# Reading a helix-led interface on a carrier domain, one replacement at a time

The target is a carrier domain-containing protein from Actinomycetes, and the binder is a minibinder of 87 residues.

Target sequence: MPFTPEDEQRVHSLPKAEREIVLERIVLREFRVQLLMEESDELSVDENYFDLGLGSLQLTEVKEHLEQSFGCEVDTTLLFNNPTISQLLEHLDELITRSAGADRE

Starting binder sequence: SSYPLEILDEKIEVFLDEDGEISEIIFSLFVKFGEEINVSADVTVEDGKITDLDLQYEEDIEDNALYGLLFYSVVKKSKRIIKEYNQ

Backbone model:
Amino acid sequence: MPFTPEDEQRVHSLPKAEREIVLERIVLREFRVQLLMEESDELSVDENYFDLGLGSLQLTEVKEHLEQSFGCEVDTTLLFNNPTISQLLEHLDELITRSAGADRE
Amino acid sequence: SSYPLEILDEKIEVFLDEDGEISEIIFSLFVKFGEEINVSADVTVEDGKITDLDLQYEEDIEDNALYGLLFYSVVKKSKRIIKEYNQ
Repeated sequence: MPFTPEDEQRVHSLPKAEREIVLERIVLREFRVQLLMEESDELSVDENYFDLGLGSLQLTEVKEHLEQSFGCEVDTTLLFNNPTISQLLEHLDELITRSAGADRE
Repeated sequence: SSYPLEILDEKIEVFLDEDGEISEIIFSLFVKFGEEINVSADVTVEDGKITDLDLQYEEDIEDNALYGLLFYSVVKKSKRIIKEYNQ
């Protein structure tokens, strides 16, 4: 289940600290959906998500949902070489920041 | 560091079940990822959705980037084929 359009618009305009909190919430929700977890379940952002039980097909769903939500292209190589939620969060923040910078120039 | 993935040749075979719905898609790919590699993919389809995908290389190659790029490429192509078939 995707987040609301309101959340997406606010992420691009948020200060870095607030942006990181909102991104983590959104990304954790996407992974919990695929892992069949409840929102209250603990989900490590530093463990290899394949070790948490995520399949490759489920990962492609996460990638596509995040791309649709943020209008970006998530690096497939990063997802498979650096398979942690924390590294995905860093990547997304960079993509969103790059997009905002391009708009100003 | 990783190499770019280049698909040099592809053969795609689509199989239908008794109801005329897509049930399987088989890819035979010849790709370049630093070196040239033969890859096959067997995609299982149920109710218009991908339910399984099996990738196999001709050699014992363990490269996560290659796997991911091939996996996602096959997923995208399969979804396009399914969508166009159902139009």

Every structure and every effect described here is computed: likely, but unverified, predictions from a structural model, not measurements.

## The loop at Glu18

The first design carried a single replacement, E18D, in a loop of the binder. It likely makes the binder neither tighter nor looser than the parent sequence, which at this point is the starting binder. Glu18 had no steady contact with the target, and neither did Asp18. The two side chains carry the same negative charge and differ only slightly in length, so a near-neutral prediction is unsurprising. The parent sequence stayed as it was.

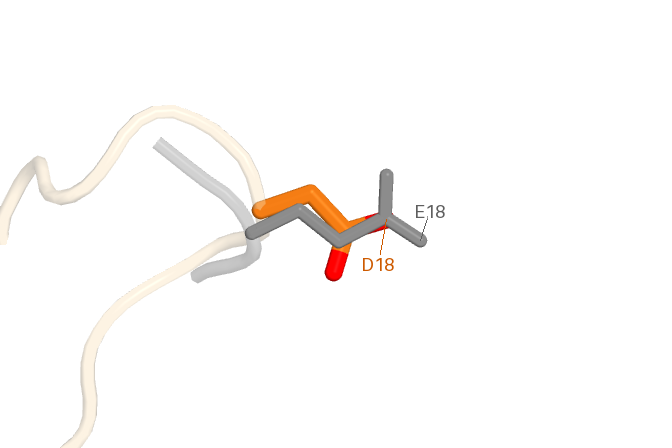
Close-up of E18D, with the old side chain in gray, the new one in orange and blue reserved for target residues, none of which is close enough to be drawn. Throughout, dashed lines are the polar contacts of just the one model drawn; the description keeps to bonds found in a majority of the models.

## Helix 1 around Ala65

Two replacements on the binder's helix 1 came together next: A65E and Y85N. This variant is likely to bind the target far less avidly than the parent sequence. In the parent, binder Ala65 sat against target Thr77, and its backbone hydrogen-bonded to target Asn81. Tyr85 had no steady target contact. The model did not settle on a reliable placement for the variant, so its new contacts are unknown. One plausible reason is that Glu65 put a long, charged side chain where a small, apolar one had fitted, though the pair was not separated. Neither change was kept.

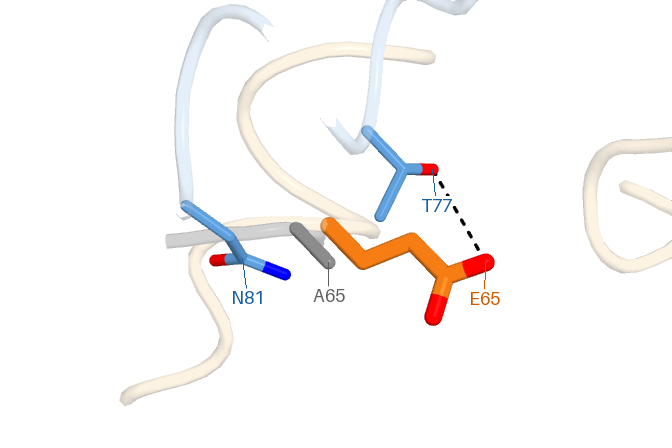
Close-up of A65E beside target residues Thr77 and Asn81.

The same helix position changed again in a design pairing A65G with K79N. Against the target, this was predicted to be a large regression from the parent sequence. Binder Ala65 had its contact with target Thr77 and its backbone hydrogen bond to target Asn81. Further along helix 1, binder Lys79 formed a salt bridge with target Glu61 and Glu64. Asn79 has no charge to offer those two acids, which may account for part of the loss. Gly65 may also have contributed, by removing the small side chain that met Thr77. With no dependable pose for the variant, the shares cannot be divided, and the parent sequence was retained.

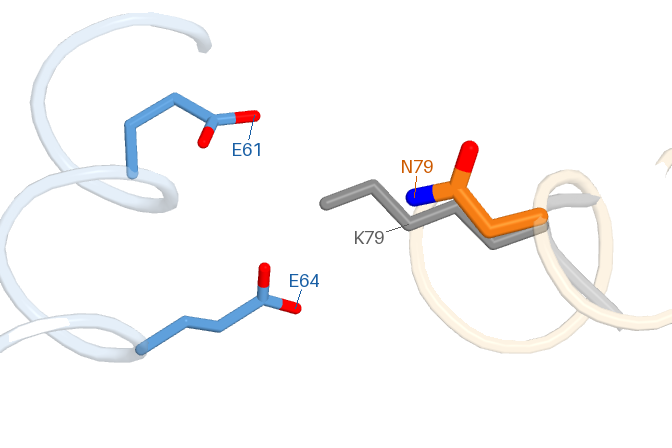
Close-up of K79N, laid onto the parent pose, beside target residues Glu61 and Glu64.

A third version of position 65 arrived with a neighbor: A65D and L69K, both on helix 1. Regarding the target, this variant was predicted to be a far worse binder than the parent sequence. Binder Ala65 had met target Thr77, with its backbone bonded to Asn81, while binder Leu69 had rested on target Thr76. Both replacements exchanged an apolar side chain for a charged one, a likely poor match for surfaces that had been meeting apolar groups. The model gave no trustworthy arrangement of the new side chains, and the design does not show which replacement did more harm. Both were dropped.

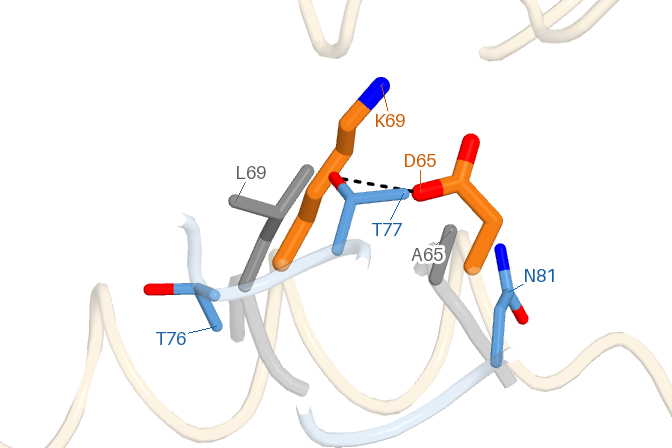
Close-up of A65D and L69K beside target residues Thr76, Thr77 and Asn81.

## Tyr72 on the helix and Ile50 on the strand

Y72D, a lone replacement on helix 1, likely makes the binder much looser than the parent sequence. Tyr72 had spread across target Thr60, Lys63 and Glu64. Asp72 was modelled in a salt bridge with target Lys63, which on paper looks like a good exchange. Elsewhere, however, binder Phe71 lost its contact with target Thr60, and binder Lys76 came close to target Lys63, placing two positive charges near each other. The new acid also occupied a spot that had bordered target Glu64, another acid, so unfavorable charge may have outweighed the salt bridge. Tyr72 stayed in the parent sequence.

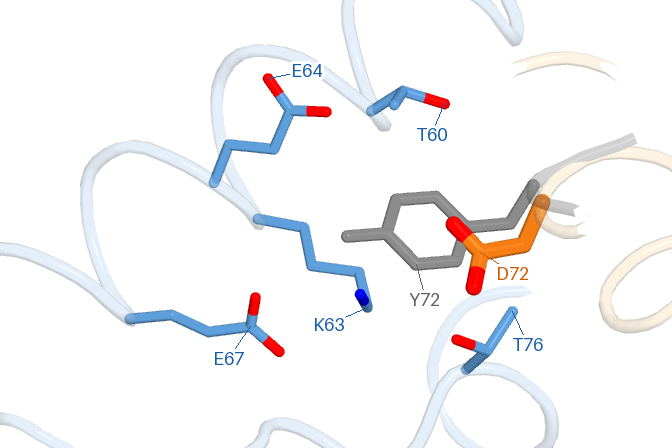
Close-up of Y72D beside target residues Thr60, Lys63, Glu64, Glu67 and Thr76.

On strand 4 of the binder, I50R and D52E were introduced together. The variant is likely to bind the target far less avidly than the parent sequence. Binder Ile50 had rested on target Leu57, an apolar contact, and binder Asp52 had only grazed the same leucine. Arg50 brings a positive charge to that greasy meeting point, which is the likelier source of trouble, since D52E keeps the same charge and only lengthens the side chain. That remains an inference: the two were not tested apart, and the predicted pose was too uncertain to read contacts from. Neither was carried forward.

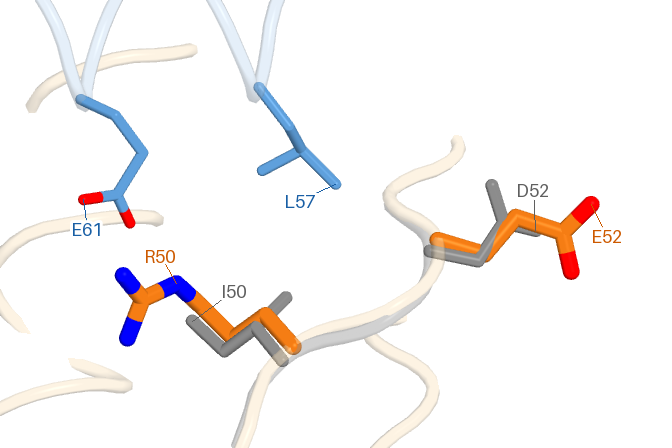
Close-up of I50R and D52E beside target residues Leu57 and Glu61.

## Asn64, Gly68 and Phe71

N64H and G68M, both on helix 1, made up the following design. Against the target, it was predicted to be a large step back from the parent sequence. Binder Asn64 had packed against target Phe80 and Asn81, while binder Gly68 lay only lightly against target Thr76 and Phe80. Methionine is far bulkier than glycine, so crowding at position 68 is a reasonable suspicion. His64 is also larger than the asparagine it replaced, and the model offered no firm pose to settle the matter. The parent sequence was unchanged.

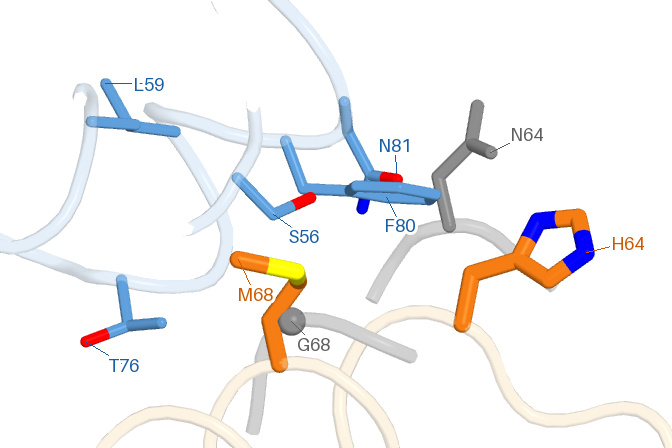
Close-up of N64H and G68M beside target residues Ser56, Leu59, Thr76, Phe80 and Asn81.

F71L changed one helix 1 residue by itself. Regarding the target, this variant was predicted to be a much worse binder than the parent sequence. Phe71 had covered target Ser56, Leu57 and Thr60. Leu71 kept Ser56 and Thr60 and reached target Phe80, but gave up Leu57. Around it, binder Leu53 picked up Leu57 and binder Tyr67 picked up Ser56, while binder Tyr72 lost Thr60. Simply listing contacts therefore does not explain so large a drop. Leucine is still apolar, so the missing aromatic ring and its bulk are the likeliest cause. Phe71 was kept.

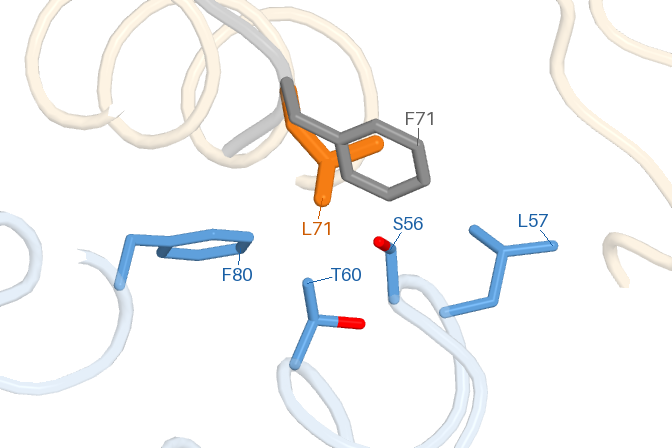
Close-up of F71L beside target residues Ser56, Leu57, Thr60 and Phe80.

## Lys79 and its partners along the binder

G68M returned, this time paired with K79Y on the same helix. Together they likely make the binder far looser than the parent sequence. Binder Gly68 had made only slight contact with target Thr76 and Phe80, and binder Lys79 had bridged target Glu61 and Glu64. Tyrosine is large but lacks lysine's positive charge, so it cannot replace that salt bridge. The added bulk at position 68 may have hurt as well. The placement of the variant was not reliable enough to tell the two apart, and both replacements were discarded.

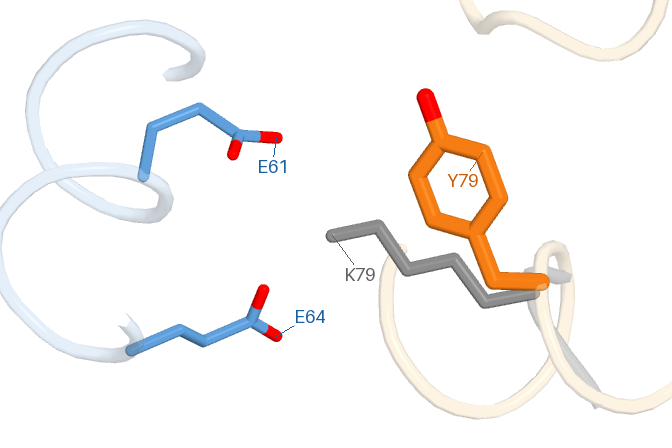
Close-up of K79Y, laid onto the parent pose, beside target residues Glu61 and Glu64.

The next design joined a strand 4 change, I50M, to a helix 1 change, K79A. It is likely to bind the target far less avidly than the parent sequence. Binder Ile50 had been in contact with target Leu57, and binder Lys79 had held its salt bridge with target Glu61 and Glu64. Met50 is still apolar, whereas Ala79 removes a charge outright, so the lost charge pairing is the more obvious explanation. It is not a proven one, because no confident structure emerged and the replacements were made together. The parent sequence remained in place.

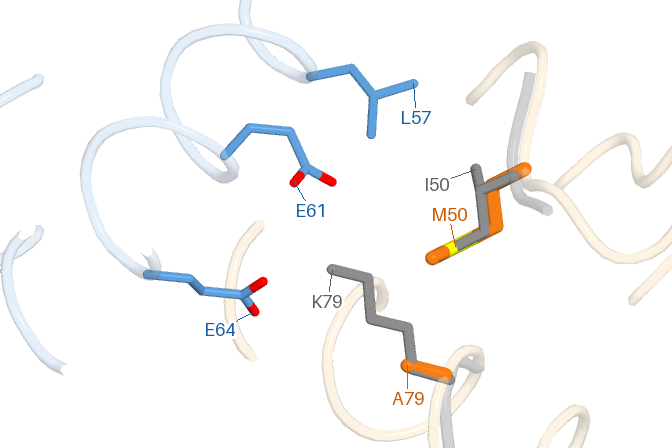
Close-up of I50M and K79A, laid onto the parent pose, beside target residues Leu57, Glu61 and Glu64.

## The apolar face of helix 1

F71H revisited the phenylalanine on its own. Against the target, the prediction was a severe regression from the parent sequence. Phe71 had filled the space beside target Ser56, Leu57 and Thr60. Histidine also has an aromatic ring, but a smaller and more polar one, which probably suits target Leu57 less well. The model could not place the variant with confidence, so its actual contacts remain open. Phe71 stayed.

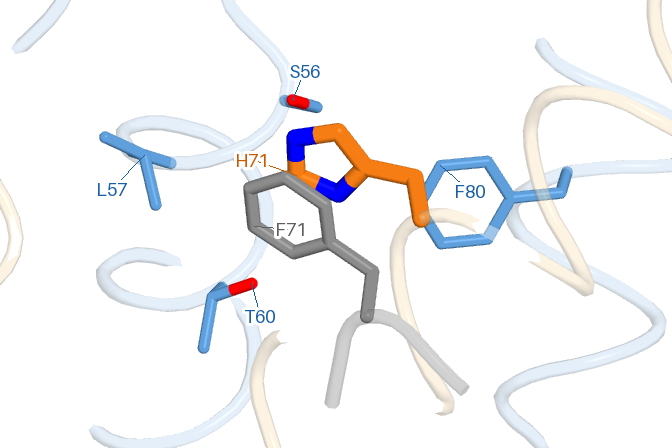
Close-up of F71H beside target residues Ser56, Leu57, Thr60 and Phe80.

One turn earlier on the helix, N64M and Y67Q were combined. Regarding the target, the variant was predicted to be a far worse binder than the parent sequence. Binder Asn64 had packed on target Phe80 and Asn81, and binder Tyr67 on Phe80 as well. Gln67 loses the aromatic ring that had met an aromatic residue of the target, while Met64 trades a polar side chain for an apolar one beside Asn81. Either could matter, but the pose was unresolved and the design cannot assign blame. Neither was retained.

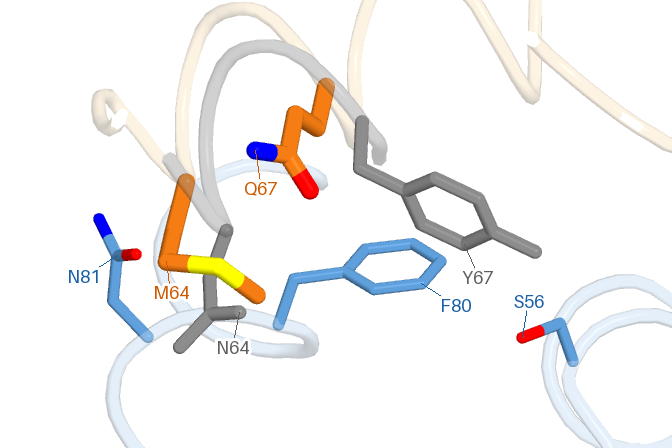
Close-up of N64M and Y67Q beside target residues Ser56, Phe80 and Asn81.

L69Q was tried as a single helix 1 replacement. It likely makes the binder looser than the parent sequence, by a plain margin rather than a very large one. Leu69 had rested on target Thr76. Gln69 gave up that packing and gained a hydrogen bond to target Thr77. The two side chains are similar in size, so the likely cost lies in exchanging an apolar group for a polar one, which a single hydrogen bond did not repay. Leu69 was kept.

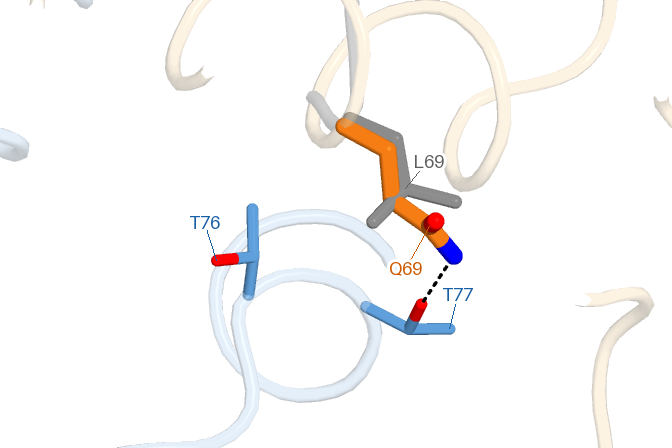
Close-up of L69Q beside target residues Thr76 and Thr77.

Position 71 also received valine, as F71V alone. The variant is likely to bind the target far less avidly than the parent sequence. Phe71 had packed on target Ser56, Leu57 and Thr60; Val71 only skimmed Ser56 and Thr60 and no longer reached Leu57. Valine is apolar but much smaller than phenylalanine, so the simplest inference is that it left this part of the interface underfilled. The parent sequence was again unchanged.

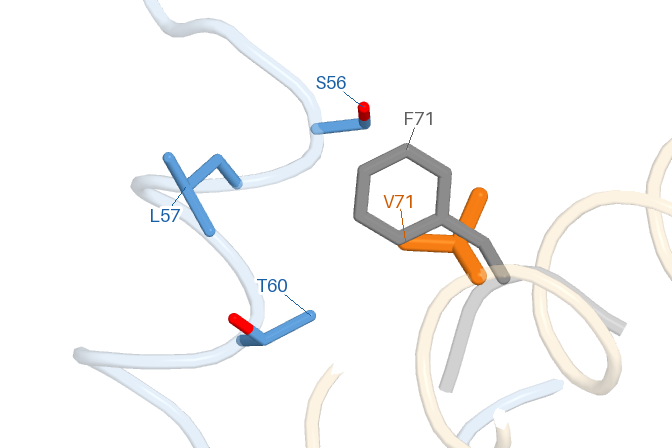
Close-up of F71V beside target residues Ser56, Leu57 and Thr60.

## Strand 4 and the binder's far side

F33Y, in a loop, and I50L, on strand 4, were introduced as a pair. Against the target, this design was predicted to be a plain improvement on the parent sequence. Neither Phe33 nor Tyr33 had a steady target contact. Binder Ile50 had packed on target Leu57, and Leu50 did the same. Other changes appeared on helix 1, where binder Leu69 now packed on target Thr77 and binder Tyr72 gained a hydrogen bond to target Glu64. Leucine preserves the apolar character and size of isoleucine but has a different shape, which may have allowed a slightly better fit. The contribution of F33Y is unknown. Both replacements were carried forward into a new parent sequence.

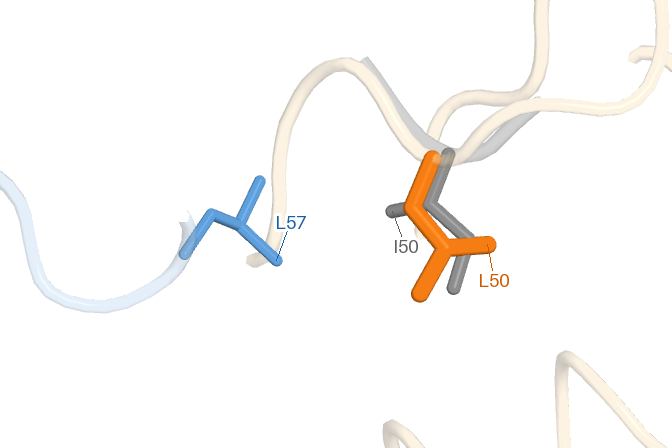
Close-up of I50L beside target residue Leu57.

S40Y, on strand 3 of the binder, was tested on that updated parent. Regarding the target, the variant was predicted to be as good a binder as the parent sequence. Neither Ser40 nor Tyr40 had a steady contact with the target. Even a large change in side-chain size had little predicted effect here, probably because the position lies away from the interface. The replacement was not adopted.

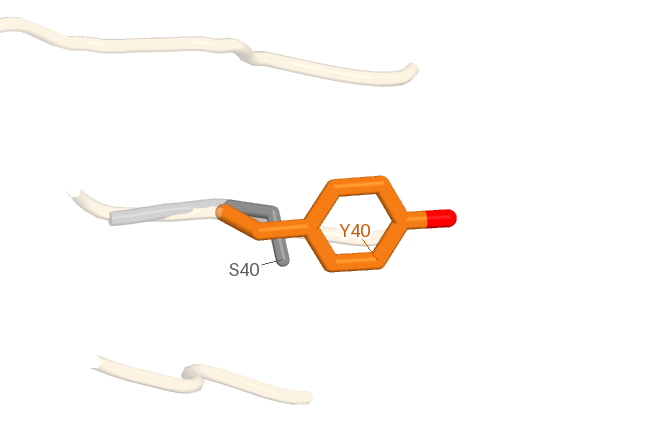
Close-up of S40Y, where no target residue is close enough to be drawn.

## The middle of helix 1

Adjacent residues on helix 1 changed together in G68R and L69M. They likely make the binder far looser than the parent sequence. Binder Gly68 had lightly touched target Thr76 and Phe80, and binder Leu69 had packed on target Thr77. Met69 remains apolar, but Arg68 adds both length and charge where there had been no side chain at all, making it the stronger suspect. The model found no dependable pose, so that suspicion cannot be confirmed. Both positions reverted.

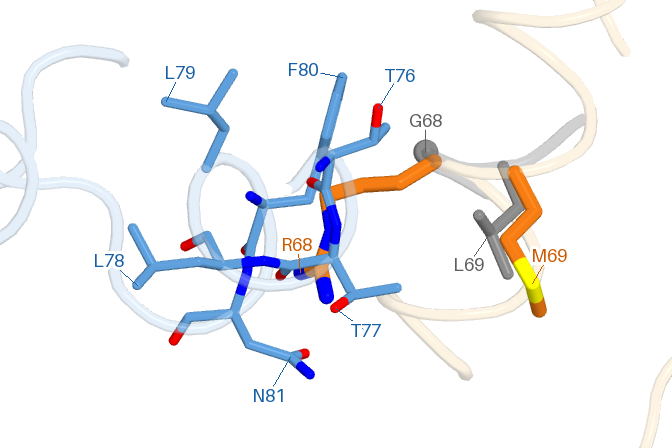
Close-up of G68R and L69M, laid onto the parent pose, beside target residues Thr76, Thr77, Leu78, Leu79, Phe80 and Asn81.

Y72V altered a single residue on the same helix. The variant is likely to bind the target more avidly than the parent sequence, by a plain margin. Tyr72 had packed on target Thr60, Lys63 and Glu64 and hydrogen-bonded to Glu64. Val72 packed on Lys63 and Thr76 instead. Binder Leu69 gained Thr76 and binder Lys79 packed on Glu64, while binder Asn64 lost Asn81 and binder Phe71 lost Thr60. With contacts both won and lost, the tally alone does not explain the gain. Perhaps the smaller, apolar valine let its neighbors settle better. Y72V joined F33Y and I50L in the parent sequence.

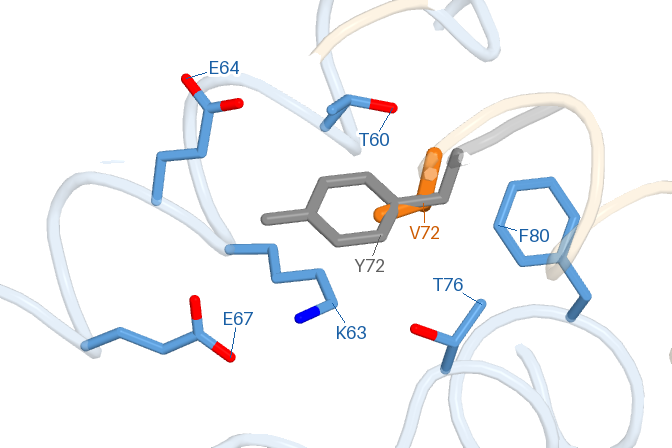
Close-up of Y72V beside target residues Thr60, Lys63, Glu64, Glu67, Thr76 and Phe80.

## What this target wants from a binder

The best design overall carries F33Y, I50L and Y72V, and is predicted to bind far better than the starting binder.

Final binder sequence: SSYPLEILDEKIEVFLDEDGEISEIIFSLFVKYGEEINVSADVTVEDGKLTDLDLQYEEDIEDNALYGLLFVSVVKKSKRIIKEYNQ

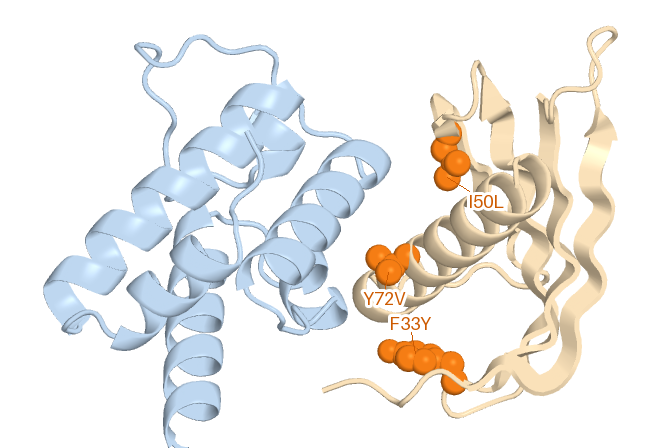
The whole final complex, with the target in pale blue, the binder in pale orange and the side chains that differ from the start as orange spheres.

The predictions favor a binder that presents one face of helix 1 to the target, supported by an apolar residue on strand 4. The clearest lesson concerns binder position 71. Leucine, histidine and valine each failed there alone, so the predictions favor phenylalanine: large, aromatic and apolar, set against target Ser56 and Leu57.

Position 72 favors an uncharged side chain. Valine was predicted to improve on tyrosine, while aspartate was much worse despite its salt bridge to target Lys63, although the two were tested on different parents. Position 69 favors leucine against target Thr76 and Thr77. Glutamine alone was worse; lysine and methionine appeared only alongside other changes.

The remaining lessons are less certain because the replacements came in pairs. Position 50 seems to want an apolar side chain facing target Leu57, with leucine present in the improved design and arginine and methionine in poor ones. Position 79 appears to want lysine, whose positive charge answers target Glu61 and Glu64; asparagine, tyrosine and alanine all featured in designs that fared far worse. Position 65 seems best left as a small alanine beside target Thr77, and Gly68 probably has little room for a larger side chain. Asn64 and Tyr67, which meet target Phe80, are also safest unchanged.

What to avoid, then, is charge in the apolar patches, bulk at the tight helix positions and the loss of Lys79. A new hydrogen bond or salt bridge is not enough by itself if it costs good packing. Positions away from the target, such as 18 and 40, tolerated change in the predictions but offered no gain.